A phenylalanine near the start of a helix, just past a proline, is the landmark of this site on the STAS-like domain-containing protein from Enterobacterales. The binder is a 90-residue helical minibinder. Every structure and every effect on binding here is computed, not measured.

Target sequence: MMTKAEGDIMKDVMIDVAKDFSDDPFGRYEDDGKFNAGAFRDNILIPELKKAIENGNTKITIDFSGVPVGLGSSFIEEVFGGLIRNGFNPKQISDIIIYKFPLPFYEIQAKKFMAIEWDKKKREG

Starting binder: SNEELKELNKKEFKELKKIIEKYMGLAAKNPKLVKKLKKLLKKFKKLFAADEQTDEQKKKLMKAIDELNKVVKKVEKFAAAEAKAAGISN

The predicted pose of the binder on its target:
């Protein structure tokens, strides 16, 4: 007999970007380098987001504090705008994801890029 | 709706303005950096006031963000150098 909460009694999931992925992430896709936004989004963030949606009451903290200032807008747009393009909606993301950025304006960027993509989907669809 | 997007843009710009003004304070003794931050603030005001978020507007926003990141790095280096020269530990 197994419960949904077995092994996940009280869960904030921590993604330490510098430690778990790269302290110098860059770009969107493989052509930009190994540690690109697509790789982070697809191999780390989306798998955890799917688990959190399935389990409920799970928070994911994405910690960028170990990544140097100057993280490009292309990376942030592809990660977070890319979540919307991959079928997630802002409510799912806001219910689950906690941001920890080295500068406050990175969170503003992430939210703005998601809003742009969401608005685009509403207009097209 | 268009009105919901306008209100969100207003709130986001207010937050961004506070951040940029903080960096203008850190750069106060460097008129070149203050001037760059003021130009960026005007650019963001226009970009956040846009009624429609087209792909062209997104590209302009991304370019302005990347420019802000570069200027913020210069302000942080300037502020650290100024603090060291004044005998204040970072």
């Amino acid at each position: 007999m197994m419960t949904k909460a077995e092994g996940d009694i009280m869960k904030d999931v921590m993604i330490d970007v510098a430690k778990d992925f790269s302290d110098d992430p860059f770009g969107r896709y493989e052509d930009d380098g190994k540690f690109n936004a697509g790789a982070f989004r697809d191999n780390i963030l989306i798998p955890e987001l799917k688990k959190a949606i399935e389990n409920g009451n799970t928070k994911i903290t994405i910690d960028f504090s170990g990544v140097p200032v100057g993280l490009g807008s292309s990376f942030i747009e592809e990660v977070f705008g890319g979540l919307i393009r991959n079928g997630f909606n802002p409510k799912q993301i806001s219910d689950i994801i906690i941001y920890k950025f080295p500068l406050p304006f990175y969170e503003i960027q992430a939210k703005k890029f998601m809003a742009i993509e969401w608005d685009k989907k509403k207009r097209e669809g | 709706s268009n009105e919901e997007l306008k209100e969100l843009n207003k709130k986001e710009f207010k937050e961004l303005k506070k951040i940029i003004e903080k960096y203008m304070g850190l750069a106060a003794k460097n008129p070149k950096l203050v001037k760059k931050l003021k130009k960026l603030l005007k650019k963001f005001k226009k970009l956040f006031a846009a009624d429609e978020q087209t792909d062209e507007q997104k590209k302009k926003l991304m370019k302005a963000i990347d420019e802000l990141n570069k200027v913020v790095k210069k302000v942080e280096k300037f502020a650290a150098a100024e603090a060291k020269a004044a005998g204040i530990s970072n």

Each mutant is built on and compared with the current lead, initially the starting binder. All swaps are in the binder.

## Mutant 1: position 65

The swap p.Ile65Arg is predicted to be severely damaging. Ile65, in helix 3, rests against the target's Ser73, Gln109 and Phe113, and with arginine no reliable complex emerges. A long, charged side chain probably fits poorly beside that aromatic ring.

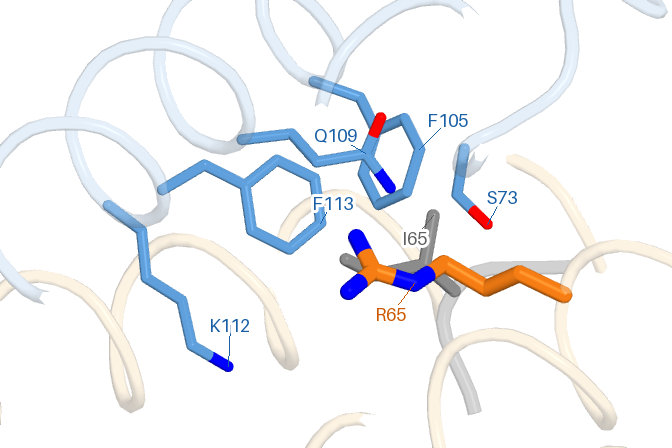
The p.Ile65Arg site, with the old side chain gray, the new one orange and target residues, including Ser73, Gln109 and Phe113, blue. Only one of the repeated predictions is pictured each time, with dashes for its possible hydrogen bonds; the description keeps to bonds found in a majority of the models.

## Mutant 2: position 61

Also in helix 3, p.Leu61Met is predicted to impair binding. Both side chains lie against the target's Lys112, so the contacts do not explain the drop.

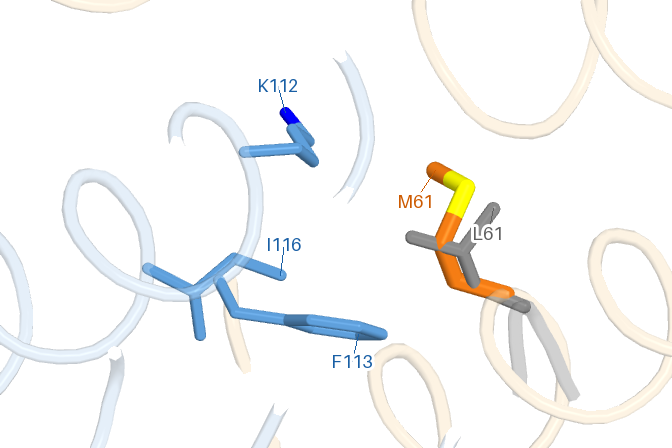
The p.Leu61Met swap near target Lys112, Phe113 and Ile116.

## Mutant 3: positions 12, 15 and 55

Together, p.Glu12Asp, p.Glu15Lys and p.Asp55Asn are predicted to impair binding sharply. In helix 1, Glu12 leans on target Lys112 and Glu15 grazes target Ile108, while Asp55 in helix 3 forms a salt bridge with target Lys120. Aspartate shortens the reach of position 12, and neutral asparagine cannot keep the bridge. The mutant has no dependable placement, and the cause stays open.

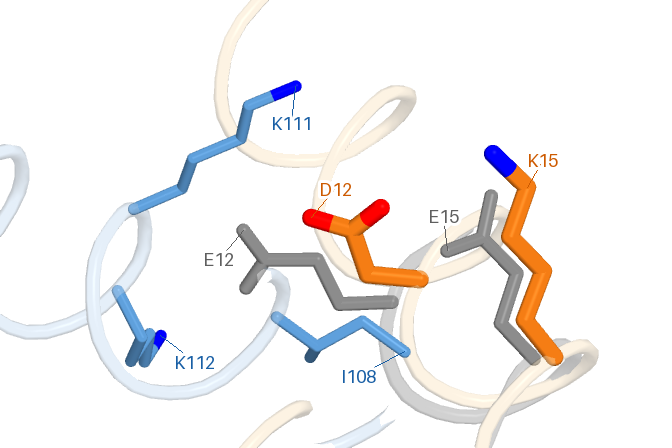
Swaps p.Glu12Asp and p.Glu15Lys beside target Ile108, Lys111 and Lys112.

## Mutant 4: positions 5, 12 and 16

The helix 1 trio p.Leu5Lys, p.Glu12Tyr and p.Leu16Trp is predicted to be highly damaging. In the current lead, Leu5 just reaches target Asp119, and Leu16 brushes target Phe105 and Ile108. Two large rings a turn apart may crowd this face, but the mutant's structure is too uncertain to tell.

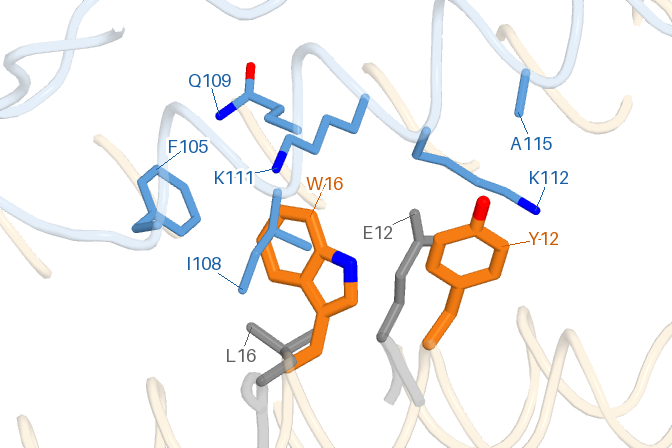
Swaps p.Glu12Tyr and p.Leu16Trp near target Phe105, Ile108 and Lys112.

## Mutant 5: position 66

On its own, p.Asp66Thr is predicted to impair binding severely. Asp66, in helix 3, hydrogen-bonds to both the backbone and the side chain of target Ser73. Threonine, uncharged and branched close to the backbone, presumably cannot reproduce that grip, and the binder no longer docks convincingly.

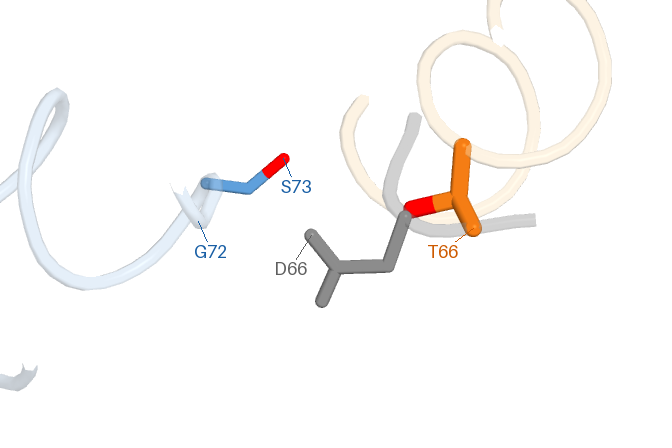
The p.Asp66Thr swap beside target Gly72 and Ser73.

## Mutant 6: position 62

One turn away, p.Met62Tyr is predicted to be very damaging. Met62 nestles among the target's Ser73, Ser74, Glu77 and Phe113, with a backbone hydrogen bond to Ser73. The tyrosine version finds no trustworthy fit, perhaps because a rigid ring cannot follow a space that flexible methionine can.

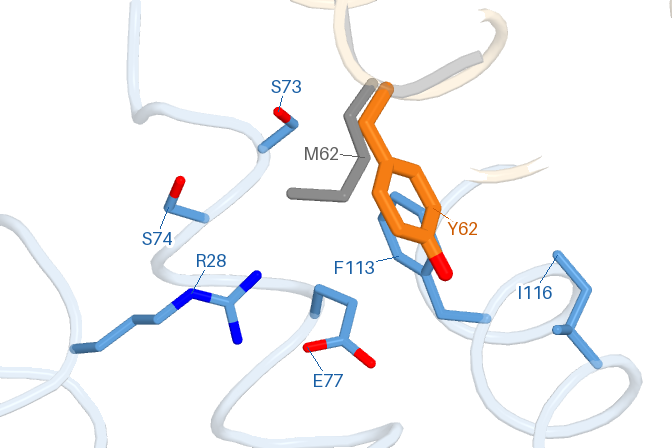
The p.Met62Tyr mutant overlaid on the current lead's pose, near target Ser73, Glu77 and Phe113.

## Mutant 7: positions 12, 19 and 68

Combining p.Glu12Met, p.Ile19Val and p.Leu68Tyr is predicted to impair binding greatly. Ile19 in helix 1 and Leu68 in helix 3 both touch target Phe105, and Ile19 also meets target Pro104. Shrinking one while enlarging the other may spoil the fit around the ring, though no credible complex is available to check.

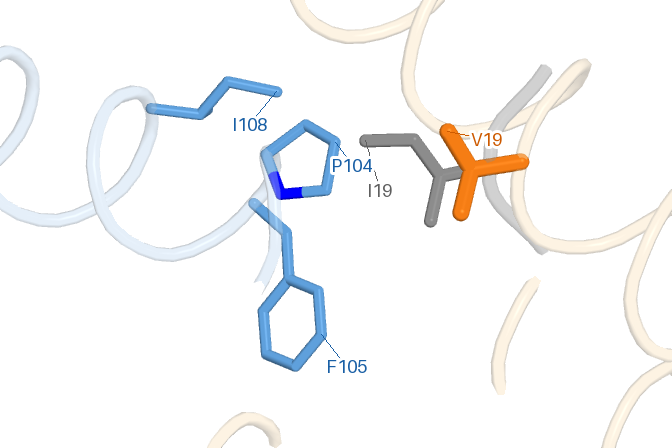
The p.Ile19Val swap overlaid on the current lead's pose, with target Pro104, Phe105 and Ile108.

## Mutant 8: position 62

The single swap p.Met62Thr is predicted to be damaging. Threonine still touches target Ser73, but loses the backbone hydrogen bond and the target's Ser74, Glu77 and Phe113, probably because it is too short. Elsewhere, binder Leu5 and Leu8 gain contacts, while Ile19 leaves target Pro104, and Phe48 and Leu61 leave target Lys112.

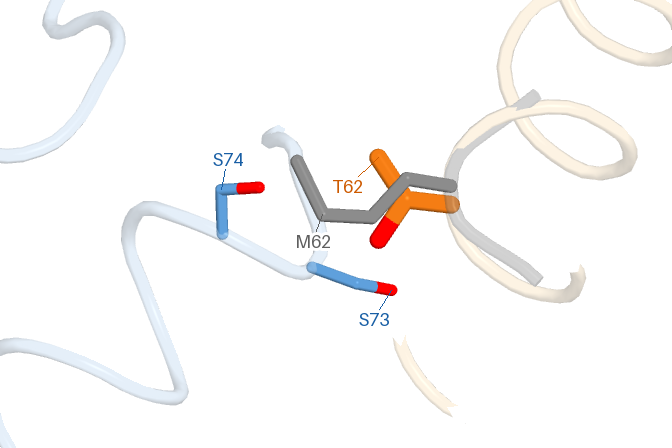
The p.Met62Thr swap by target Ser73 and Ser74, with the old binder superposed on the new pose.

## Mutant 9: positions 15 and 72

Pairing p.Glu15Lys with p.Val72Leu is predicted to be advantageous. Lys15 settles against target Ile108, which glutamate only grazed, despite the like charge of target Lys111 nearby. In helix 3, Val72 skimmed target Leu103 and Phe105, whereas Leu72 has no consistent partner, and binder Ile65 now reaches that phenylalanine. Neither swap can be credited alone, and both carry forward.

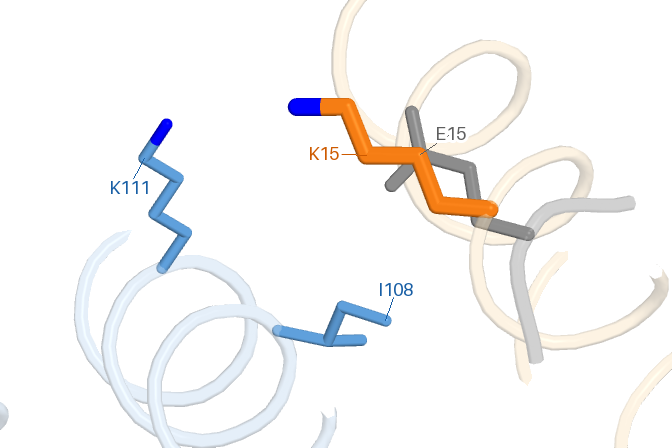
The p.Glu15Lys swap with target Ile108 and Lys111.

## Mutant 10: position 12

Binding is predicted to improve with p.Glu12Leu. In the current lead, Glu12 lies against target Lys111. Leucine spans the target's Ile108, Lys111 and Lys112, although binder Phe48 slips off Ile108. Lysine has a long hydrocarbon stem, so this patch is probably greasier than its charges suggest. Leu12 joins the current lead.

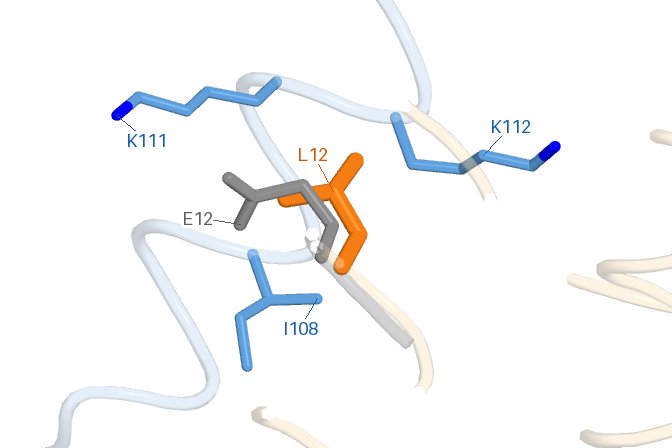
The p.Glu12Leu swap among target Ile108, Lys111 and Lys112.

## Mutant 11: positions 12 and 76

Two arginines, p.Leu12Arg and p.Glu76Arg, are predicted to impair binding. The binder sits differently: Arg12 leaves leucine's patch for target Val69 and Leu103 and hydrogen-bonds to the backbone of target Pro102. Glu76 in helix 3 hardly reached Leu103, while Arg76 forms a salt bridge with target Asp24 and rests on target Phe26. These contacts apparently do not repay the rearrangement.

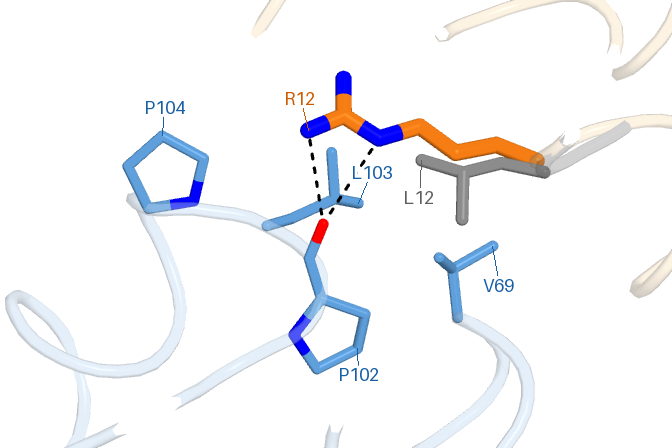
The p.Leu12Arg swap near target Val69, Pro102 and Leu103, with the old binder superposed on the new pose.

## Mutant 12: positions 1 and 62

The pair p.Ser1Asn and p.Met62Thr is predicted to be strongly damaging. Terminal Ser1 has no stable partner, and Asn1 merely brushes target Lys122. Thr62 keeps its contact and backbone hydrogen bond with target Ser73 but loses methionine's other partners. Given mutant 8, it is the likelier cause.

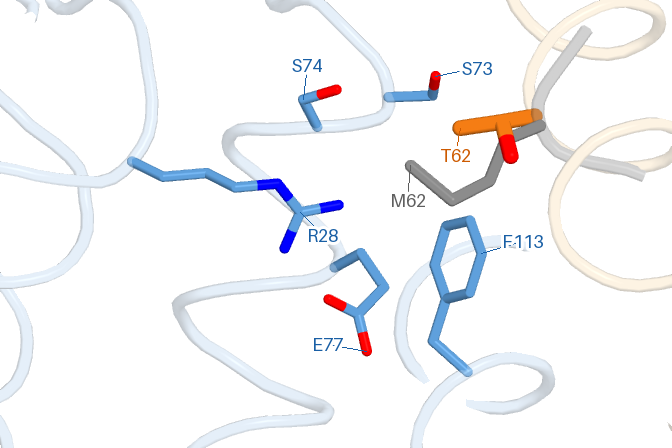
The p.Met62Thr swap with target Ser73, Ser74, Glu77 and Phe113.

## Mutant 13: positions 2, 19 and 48

Introducing p.Asn2Trp, p.Ile19Met and p.Phe48Gln is predicted to impair binding drastically. Asn2 makes no lasting contact, but Ile19 covers target Pro104 and Phe105, and Phe48 in helix 2 meets target Lys112. Disturbing those nonpolar contacts may explain why the mutant cannot be placed reliably.

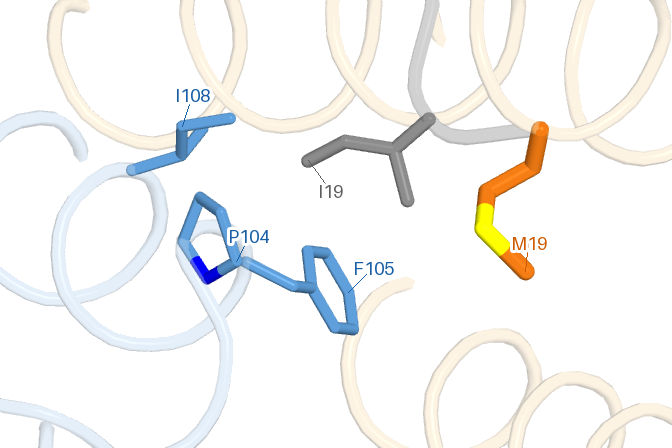
The p.Ile19Met swap overlaid on the current lead's pose, by target Pro104, Phe105 and Ile108.

## Mutant 14: positions 9, 15 and 19

In helix 1, p.Asn9Asp, p.Lys15Glu and p.Ile19Ser are together predicted to improve binding. Asn9's hydrogen bond to target Lys112 becomes a salt bridge with added packing. Position 15, glutamate again, moves from target Ile108 to Pro104 and Phe105, and no longer puts a positive charge beside target Lys111. Ser19 keeps only Phe105 of isoleucine's partners.

Nearby, binder Ser1 gains a backbone hydrogen bond to target Asp119, Leu5 shifts to target Ile116, and Leu8 picks up target Lys111 as Leu12 leaves both lysines. Better charge matching is a plausible reason, but no swap is isolated. All three carry forward.

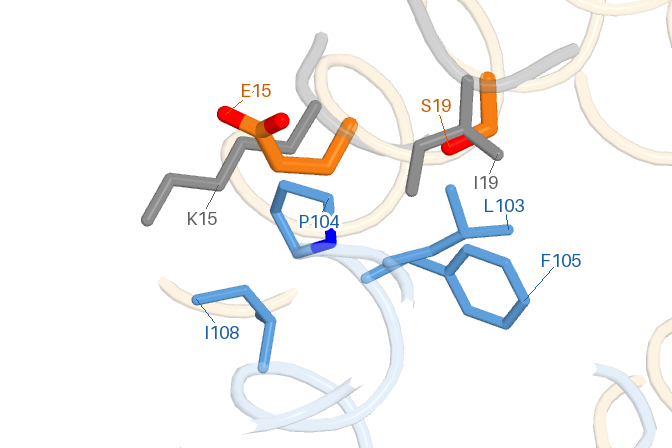
Swaps p.Ile19Ser and p.Lys15Glu near target Pro104, Phe105 and Ile108, with the old binder superposed on the new pose.

## Mutant 15: positions 15, 19 and 69

The set p.Glu15Met, p.Ser19Leu and p.Asn69Ala is predicted to be damaging. Met15 adds target Ile108 and Leu19 adds target Leu103 to the existing contacts. In helix 3, however, alanine gives up Asn69's hydrogen bonds to the target's Leu71 backbone and Tyr106, and binder Gln57 loses its bond to target Lys112. The lost polar contacts may outweigh the extra packing.

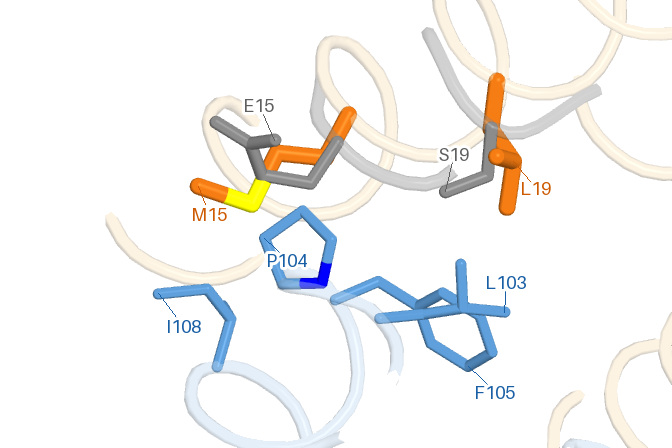
Swaps p.Glu15Met and p.Ser19Leu with target Leu103, Pro104, Phe105 and Ile108.

## Mutant 16: positions 12, 62 and 76

Taken together, p.Leu12Phe, p.Met62Tyr and p.Glu76Ile are predicted to impair binding heavily. Phe12 keeps leucine's target partners, now Phe105, Ile108 and Gln109, and adds Lys112. Ile76 touches target Val69 as glutamate did. Tyr62 loses target Glu77 and the backbone hydrogen bond to target Ser73, and binder Asp55's salt bridge breaks. Mutant 6 makes tyrosine the main suspect.

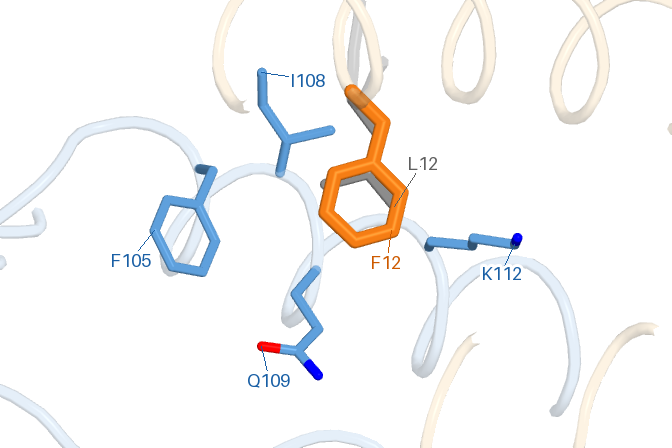
The p.Leu12Phe swap among target Phe105, Ile108, Gln109 and Lys112.

## What the predictions favor

Mutant 14 is the best overall and is predicted to bind far better than the start, from which it differs by p.Asn9Asp, p.Glu12Leu, p.Ile19Ser and p.Val72Leu.

Final binder: SNEELKELDKKLFKELKKSIEKYMGLAAKNPKLVKKLKKLLKKFKKLFAADEQTDEQKKKLMKAIDELNKVLKKVEKFAAAEAKAAGISN

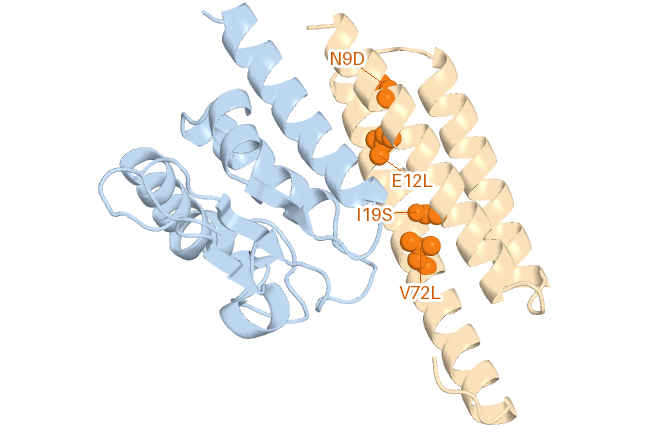
The final complex, with the target pale blue, the binder pale orange and side chains that differ from the start as orange spheres.

On binder helix 3, the predictions favor flexible, nonpolar Met62 between target Ser73 and Phe113, the carboxylate of Asp66 on that same serine, and aliphatic Leu61 and Ile65. Single swaps support each, as they do Leu12 beside target Ile108 on binder helix 1.

Less directly, they favor acidic Asp9 and Asp55 opposite target Lys112 and Lys120, and a hydrogen-bonding Asn69. Binder leucines 12, 16, 68 and 72 surround target Phe105, with room for polar Glu15 and Ser19 alongside.

The predictions argue against methionine at binder position 61, tyrosine or threonine at 62, arginine at 65 and threonine at 66. Aromatics or arginine at 12 also fare poorly, though they appear only in combination with other swaps.